# A nanobody on the strands and loops of a phosphoglucomutase

The surface covered by this nanobody consisted of several β-strands and their neighbouring loops, with charged, aromatic and aliphatic side chains lying close together. It belonged to a phosphoglucomutase (α-D-glucose-1,6-bisphosphate-dependent) from Bacillaceae, and the sequence may represent just one domain of the enzyme. None of the binders was made or assayed; all structures and binding effects were computed.

Target sequence: MYEGLLEIFEKYGYYRESLRSLTLKGKDGAEQIANILAAFRKEPPKEIAGVEVVAIEDYLISKRTIVATGEEQTIDLPRSNVLKYHLANGSWFCLRPSGTEPKAKFYFGVRGTSLQESEELVAALENAVMAIVHQIVNV

Starting nanobody: EVQLVESGGGVVQPGGSLRLSCVASRIGYSIDIAAWYRQTPGNQRDWLATIDDEGDTQYADSVKGRFTVSRDNAKNTVYLQMNSLRPEDTALYYCRDNIFDYWGQGTLVTVSS

A model of the two together, with the target as the first chain:
Amino acid sequence: MYEGLLEIFEKYGYYRESLRSLTLKGKDGAEQIANILAAFRKEPPKEIAGVEVVAIEDYLISKRTIVATGEEQTIDLPRSNVLKYHLANGSWFCLRPSGTEPKAKFYFGVRGTSLQESEELVAALENAVMAIVHQIVNV
Amino acid sequence: EVQLVESGGGVVQPGGSLRLSCVASRIGYSIDIAAWYRQTPGNQRDWLATIDDEGDTQYADSVKGRFTVSRDNAKNTVYLQMNSLRPEDTALYYCRDNIFDYWGQGTLVTVSS
Repeated sequence: MYEGLLEIFEKYGYYRESLRSLTLKGKDGAEQIANILAAFRKEPPKEIAGVEVVAIEDYLISKRTIVATGEEQTIDLPRSNVLKYHLANGSWFCLRPSGTEPKAKFYFGVRGTSLQESEELVAALENAVMAIVHQIVNV
Repeated sequence: EVQLVESGGGVVQPGGSLRLSCVASRIGYSIDIAAWYRQTPGNQRDWLATIDDEGDTQYADSVKGRFTVSRDNAKNTVYLQMNSLRPEDTALYYCRDNIFDYWGQGTLVTVSS
């Protein structure tokens, strides 16, 4: 089974997805989670892990922005507190608060040309995003 | 690669019920925020309902009270229970994972006498 999965990945590309969670305990935890989302909205990163951000989707205001041109497109979905950033190499990351706990969820997606490259891409993306998050919050 | 598969569509009389299913088809992939959409010919897809990974739900006004979205995380499956169906509910129904932007191929629901 594992060897068969490697053959499929070599033929169609090497996808990696991952999830990281940050739980902020204490009575101000929910406000700190909201501050993470607010900071990303107010000052979106222009690049992450050395890769340019090319599109930003903000589902709270139903807008997709193409960074190079400033073109805005409407997202025809119900509003939700979800932010998604698309990178020039096809990677992306997404963040949202949990509905019931002072927790933020961070989702990462990459597609490499090899298993090793995909592992390196997802690790670099995770580390860069979480470094930004830690600068925003006092943990 | 197909990540989501819908099923359960069919023909039903007005006032009837159907239950749609959406199952993740890849090992190691779990559905996160799932949404149901429908589309009639010549129109854009309309959002109907959303359920997050913790079970919190949202509904479009047009289906609230008649449709219920639910999930079984052990089966990696999301459901849409459709009750009190009307002819205007006739459409192709799609499942989407809003986090990963995966779509199913759709399942047809026809409501007619």

Residues were numbered sequentially along each chain, not by an antibody scheme. Every trial made one mutation in the nanobody and compared the result with the reference, the best design up to that point. The first reference was the starting sequence, which had no reliably predicted position on the target.

## Trial 1: G28->I

G28->I, in CDR1, came out behind in the prediction. The mutation exchanged flexible glycine for a branched hydrophobic residue, but neither version could be placed on the target with confidence, so no contact could explain the difference. The starting design remained the reference.

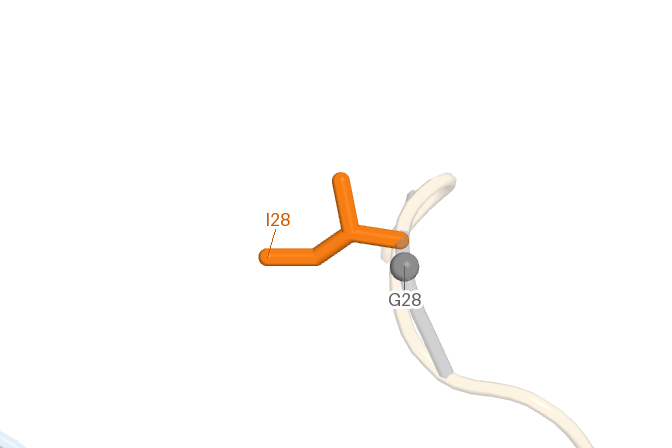
G28->I, with no target residue near enough to draw; in the close-ups the old side chain is gray, the new one orange and target residues blue. These views use one predicted model apiece and draw its polar contacts as dashes; the description keeps to bonds found in a majority of the models.

## Trial 2: N98->I

With N98->I in CDR3, the nanobody was predicted to bind more tightly. The asparagine version had lacked a dependable pose, whereas the mutant had one, with I98 resting against the target's L77. A leucine offers no hydrogen-bonding partner on its side chain, so a hydrocarbon probably suited this spot better than a polar amide. The mutant became the reference.

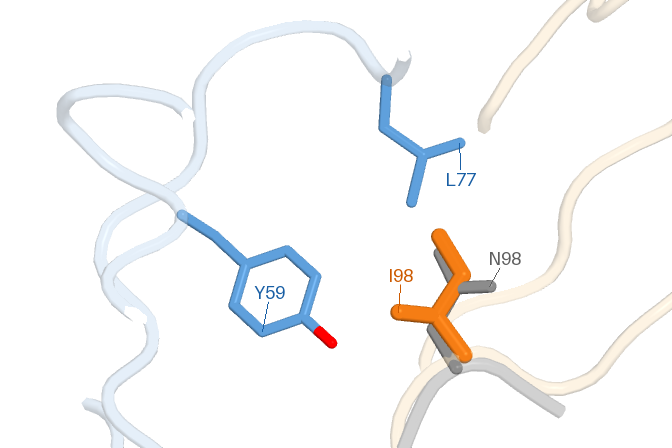
N98->I, shown with Y59 and L77 of the target.

## Trial 3: Y29->D

Y29->D made predicted binding weaker and was dropped. Neither the aromatic ring nor the acid kept a persistent contact with the target from this CDR1 position. The tyrosine may have helped shape the loop, but the contacts left the result unexplained.

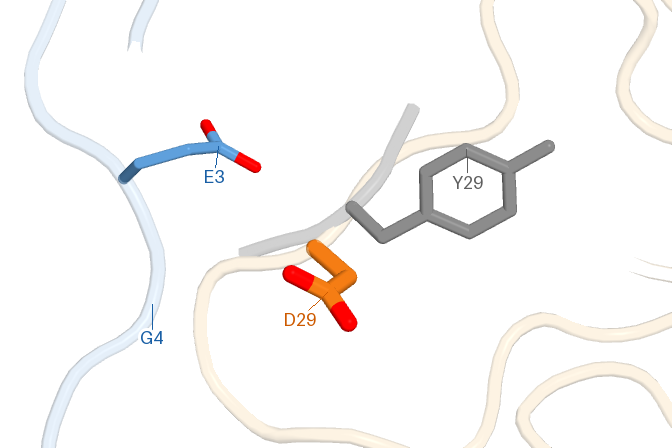
Y29->D, shown with E3 and G4 of the target.

## Trial 4: G28->I with I98 present

G28->I, now made in the design carrying I98, left predicted binding about the same. Neither glycine nor isoleucine engaged the target consistently. Nearby in CDR1, the nanobody's R26 lost its salt bridge to the target's E17, with no evident net cost. The reference kept its glycine.

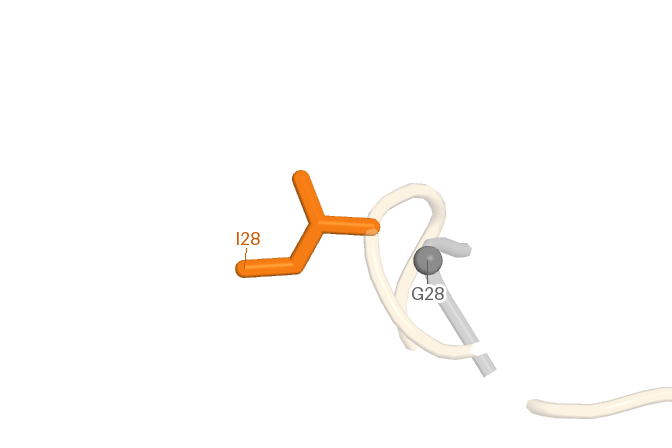
G28->I in the I98 background, with no target residue within drawing range.

## Trial 5: D53->Q

The D53->Q mutant was predicted to bind more weakly. In the reference, this CDR2 aspartate formed salt bridges with two basic target residues, R96 and K105. Glutamine can hydrogen-bond but carries no charge, and with it the pose became uncertain. The negative charge seemed to help locate the nanobody, and D53 was retained.

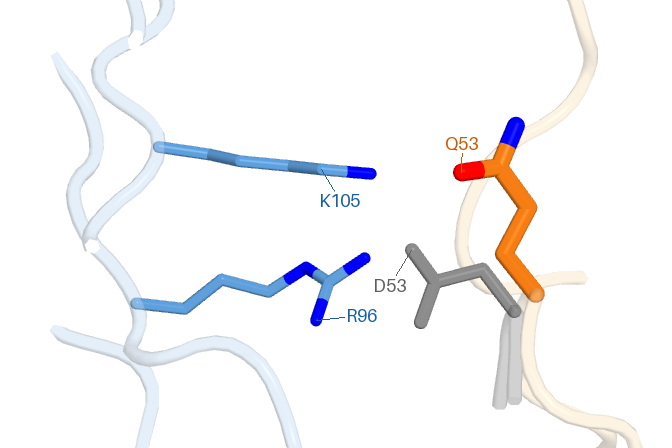
D53->Q beside the target's R96 and K105.

## Trial 6: I33->M

I33->M came out ahead in the prediction. Both the old and the new CDR1 side chain packed against the target's R96, so the gain came without a new partner. Methionine is longer and more flexible than isoleucine, and it may have fitted more comfortably along the arginine, whose stem is nonpolar. The design with M33 and I98 became the reference.

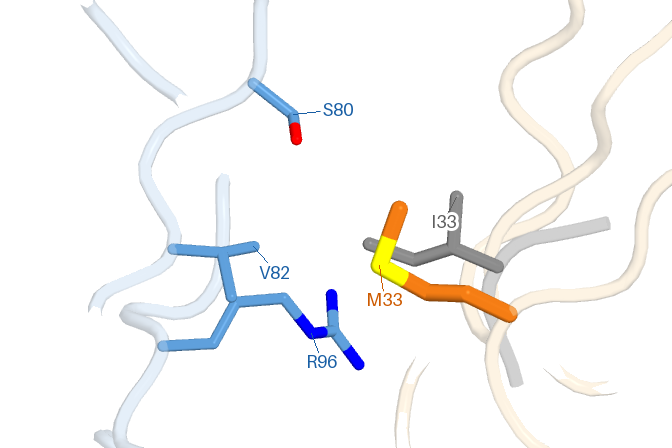
I33->M, with target residues S80, V82 and R96.

## Trial 7: M33->E

After M33->E, predicted binding was much weaker. Glutamate did replace the methionine's packing with a salt bridge to the target's R96. However, the nanobody's E54 lost its hydrogen bond to target T100, and its I99 came away from target C94.

An added ion pair was therefore no guarantee of improvement. With the nanobody's D32 and D53 already paired with that arginine, another acid may have crowded like charges together while removing useful nonpolar surface. M33 stayed.

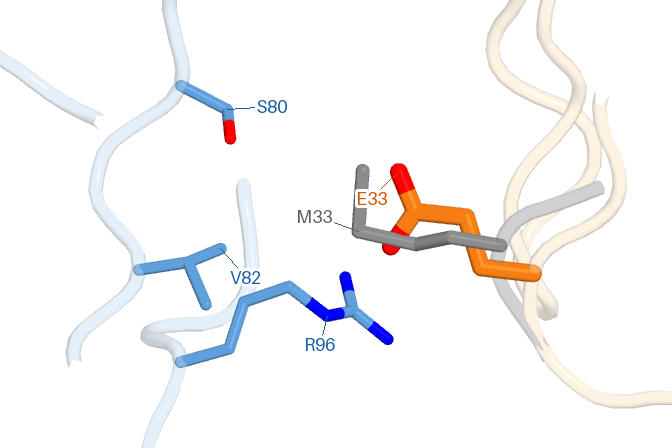
M33->E, with target residues S80, V82 and R96.

## Trial 8: I98->V

I98->V made little difference to predicted binding. Valine, one carbon smaller, still lay against the target's L77. Taken with the earlier asparagine, this suggested that the position needed nonpolar character more than the exact length of isoleucine. The reference was unchanged.

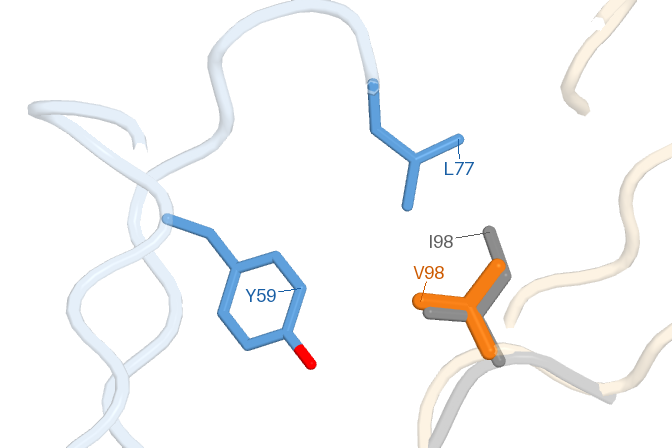
I98->V next to Y59 and L77 of the target.

## Trial 9: Q58->I

Q58->I fell far behind in the prediction. The CDR2 glutamine had leaned on the target's P78, and the mutant no longer had a trustworthy pose. Although a proline might seem to invite a hydrophobic partner, isoleucine branches close to the backbone and lacks glutamine's polar tip. Either difference could have mattered, and Q58 was kept.

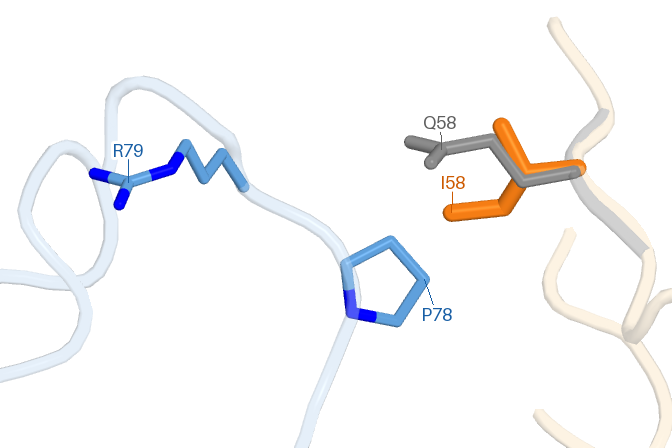
Q58->I, with the variant laid onto the earlier design's pose beside target residues P78 and R79.

## Trial 10: R26->Y

Predicted binding was weaker with R26->Y. The CDR1 arginine had formed a salt bridge with the target's E17, while tyrosine found no lasting partner. Loss of the charge pair was a plausible cause, though the same bridge had disappeared in trial 4 without a clear penalty, so it may not have been the whole explanation. The mutation was discarded.

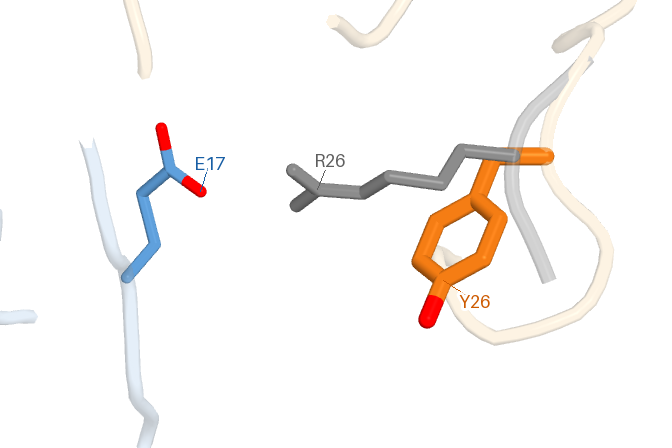
R26->Y and the target's E17.

## Trial 11: D53->Y

The nanobody carrying D53->Y was predicted to bind far more weakly. In place of the aspartate's salt bridges to target R96 and K105, the tyrosine only grazed those residues. The disturbance spread: the nanobody's E54 lost hydrogen bonds to target T100 and the backbone of G99, and its F100 no longer packed against target Y107.

Both neutral replacements for D53 had thus fared poorly, which pointed to a need for charge; the ring's bulk may also have displaced its neighbours. The reference stood.

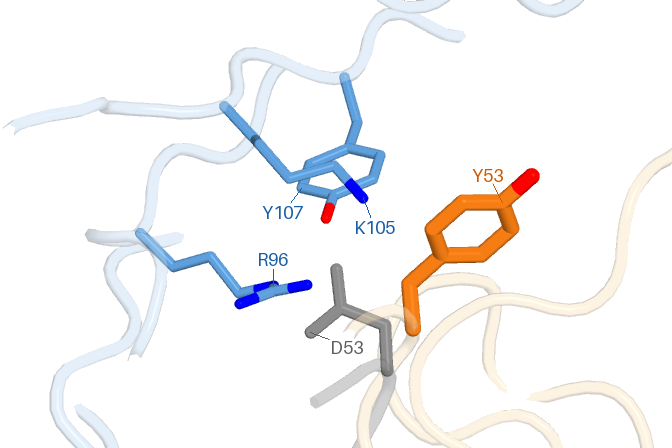
D53->Y among target residues R96, K105 and Y107.

## Trial 12: D32->G

D32->G came out behind the reference in the prediction. This CDR1 aspartate had made salt bridges with target R96 and K105, and had both hydrogen-bonded to and packed against target Y107. Glycine kept only a faint contact with the tyrosine.

The nanobody's CDR2 acids rearranged. D52 packed against target R96, D53 gained a hydrogen bond to Y107, and E54 paired with K105 while losing its hydrogen bond to T100. These new contacts apparently made up only part of the loss, and D32 was retained.

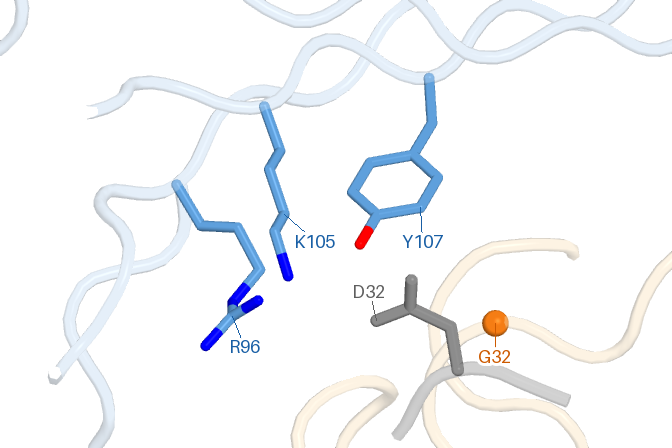
D32->G among target residues R96, K105 and Y107.

## Trial 13: T50->I

T50->I weakened predicted binding sharply and was not kept. The CDR2 threonine had only brushed the target's P78, yet with isoleucine the nanobody could not be placed reliably. So light a contact did not account for the result. The larger side chain may have lacked room, or the hydroxyl may have served the nanobody's own structure.

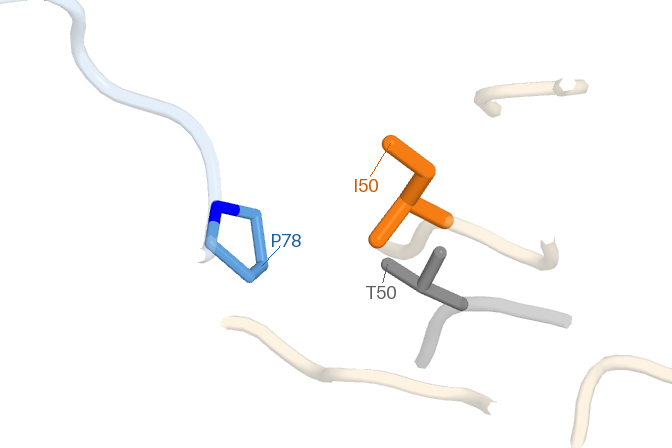
T50->I near the target's P78.

## Trial 14: F100->D

With F100->D, the nanobody came out far behind in the prediction. The CDR3 phenylalanine had packed against the target's E17, W92 and Y107, and without it no convincing pose emerged. Aspartate removed a broad nonpolar face from two aromatic partners and would have put a negative charge near a glutamate, both probably unfavourable. F100 remained.

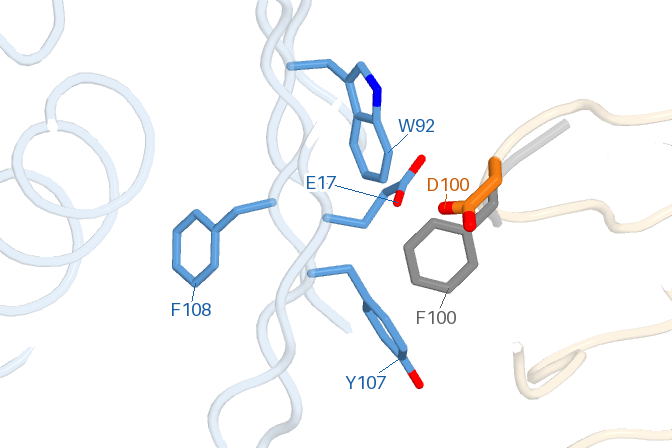
F100->D, with E17, W92, Y107 and F108 of the target.

## Trial 15: M33->G

M33->G led to much weaker predicted binding. Removing the side chain took away its packing against the target's R96, and the pose became unreliable. Across the four residues examined here, the two hydrophobic ones fared best, suggesting that the site needed to be filled with nonpolar bulk. The reference again kept M33.

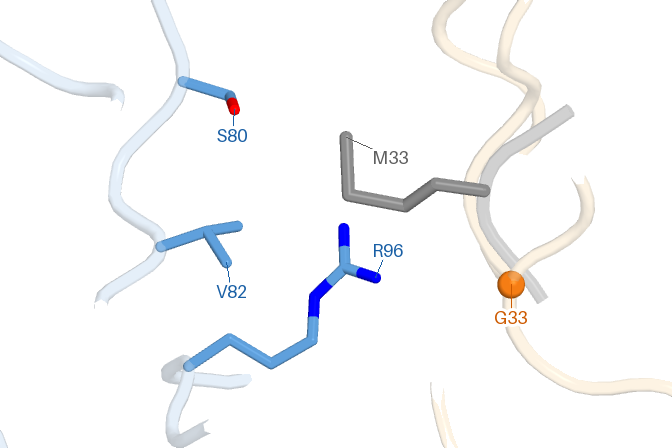
M33->G, with target residues S80, V82 and R96.

## Trial 16: I99->E

The I99->E mutant was predicted to bind much more weakly. In CDR3, I99 had packed against the target's C94 and Y107 while its backbone hydrogen-bonded to target K84. With glutamate, the placement of the nanobody was in doubt. The backbone group was still available, so the likelier problem was the cost of stripping water from a carboxylate in a largely nonpolar site. The mutation was set aside.

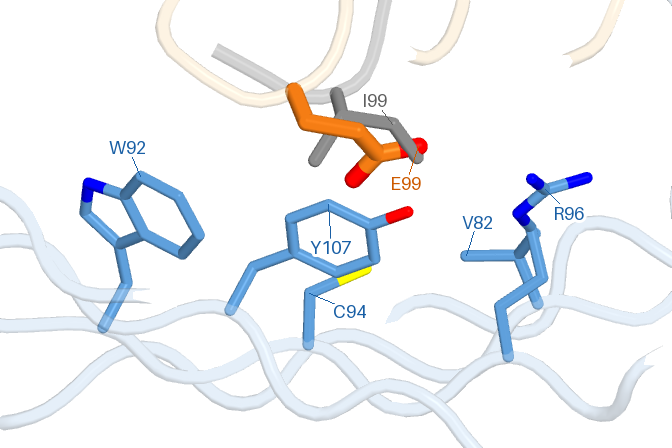
I99->E, with V82, W92, C94, R96 and Y107 of the target.

## Trial 17: Y102->R

Y102->R gave stronger predicted binding. The CDR3 tyrosine had hydrogen-bonded to the target's E17, and arginine turned that contact into a salt bridge. Elsewhere, the nanobody's M33 gained packing against target V82, while two salt bridges were lost: nanobody R26 with E17, and nanobody D32 with R96.

R102 thus took over as the glutamate's charged partner. It may have been better placed for the role than R26, although the accompanying shifts could also have contributed. The mutant became the reference.

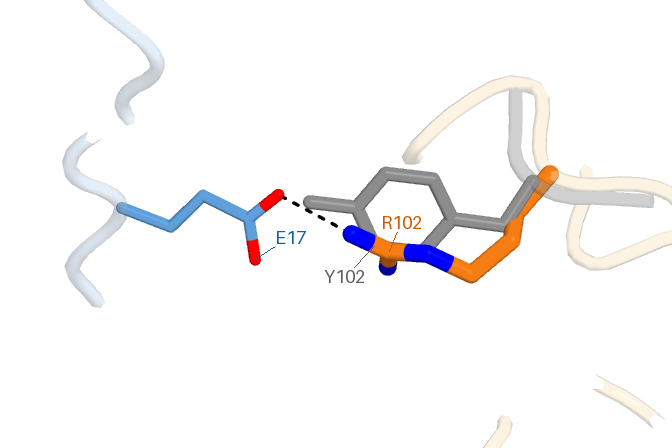
Y102->R and the target's E17.

## The resulting design

The best design combined N98->I, I33->M and Y102->R. It came out far ahead of the starting nanobody in the prediction, and its interface was modelled with confidence.

Final nanobody: EVQLVESGGGVVQPGGSLRLSCVASRIGYSIDMAAWYRQTPGNQRDWLATIDDEGDTQYADSVKGRFTVSRDNAKNTVYLQMNSLRPEDTALYYCRDIIFDRWGQGTLVTVSS

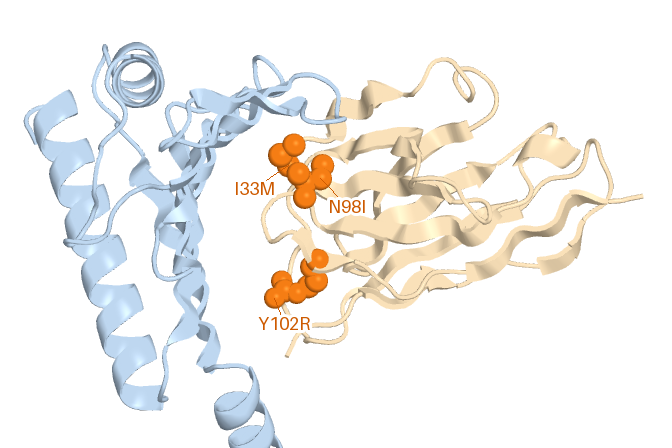
The whole final complex, with the target in pale blue, the binder in pale orange and side chains that differ from the start as orange spheres.

## What this target wanted from a binder

The predictions favoured acids facing the target's R96 and K105. In the final model, the nanobody's D53 paired with both, D52 with R96, and D32 with K105 while also engaging target Y107. The neighbouring position 33 called for a hydrophobic side chain, with methionine the best of those tried, lying against target V82 and R96.

In CDR3, the predictions favoured a nonpolar run followed by a positive charge. Isoleucine or valine at 98 covered the target's L77, I99 met C94 and Y107, and F100 lay against W92, Y107 and E17. Arginine at 102 complemented the charge of E17.

The target's loops were held by the nanobody's framework W47, against L77 and P78; by Q58, against P78 and hydrogen-bonded to the backbone of R79; and by E54, hydrogen-bonded to S98, T100 and the backbone of G99. W47, D52 and E54 were never mutated, so their importance rested on modelled contacts alone.

The predictions argued against acids at nanobody positions 33, 99 and 100, glycine at 32 or 33, neutral replacements for D53, and isoleucine at 50 or 58. They also disfavoured tyrosine at 26 and aspartate at 29, and showed no benefit from isoleucine at 28. Overall, they favoured keeping the charged anchors and improving the fit beside them, without trading nonpolar packing for an extra salt bridge.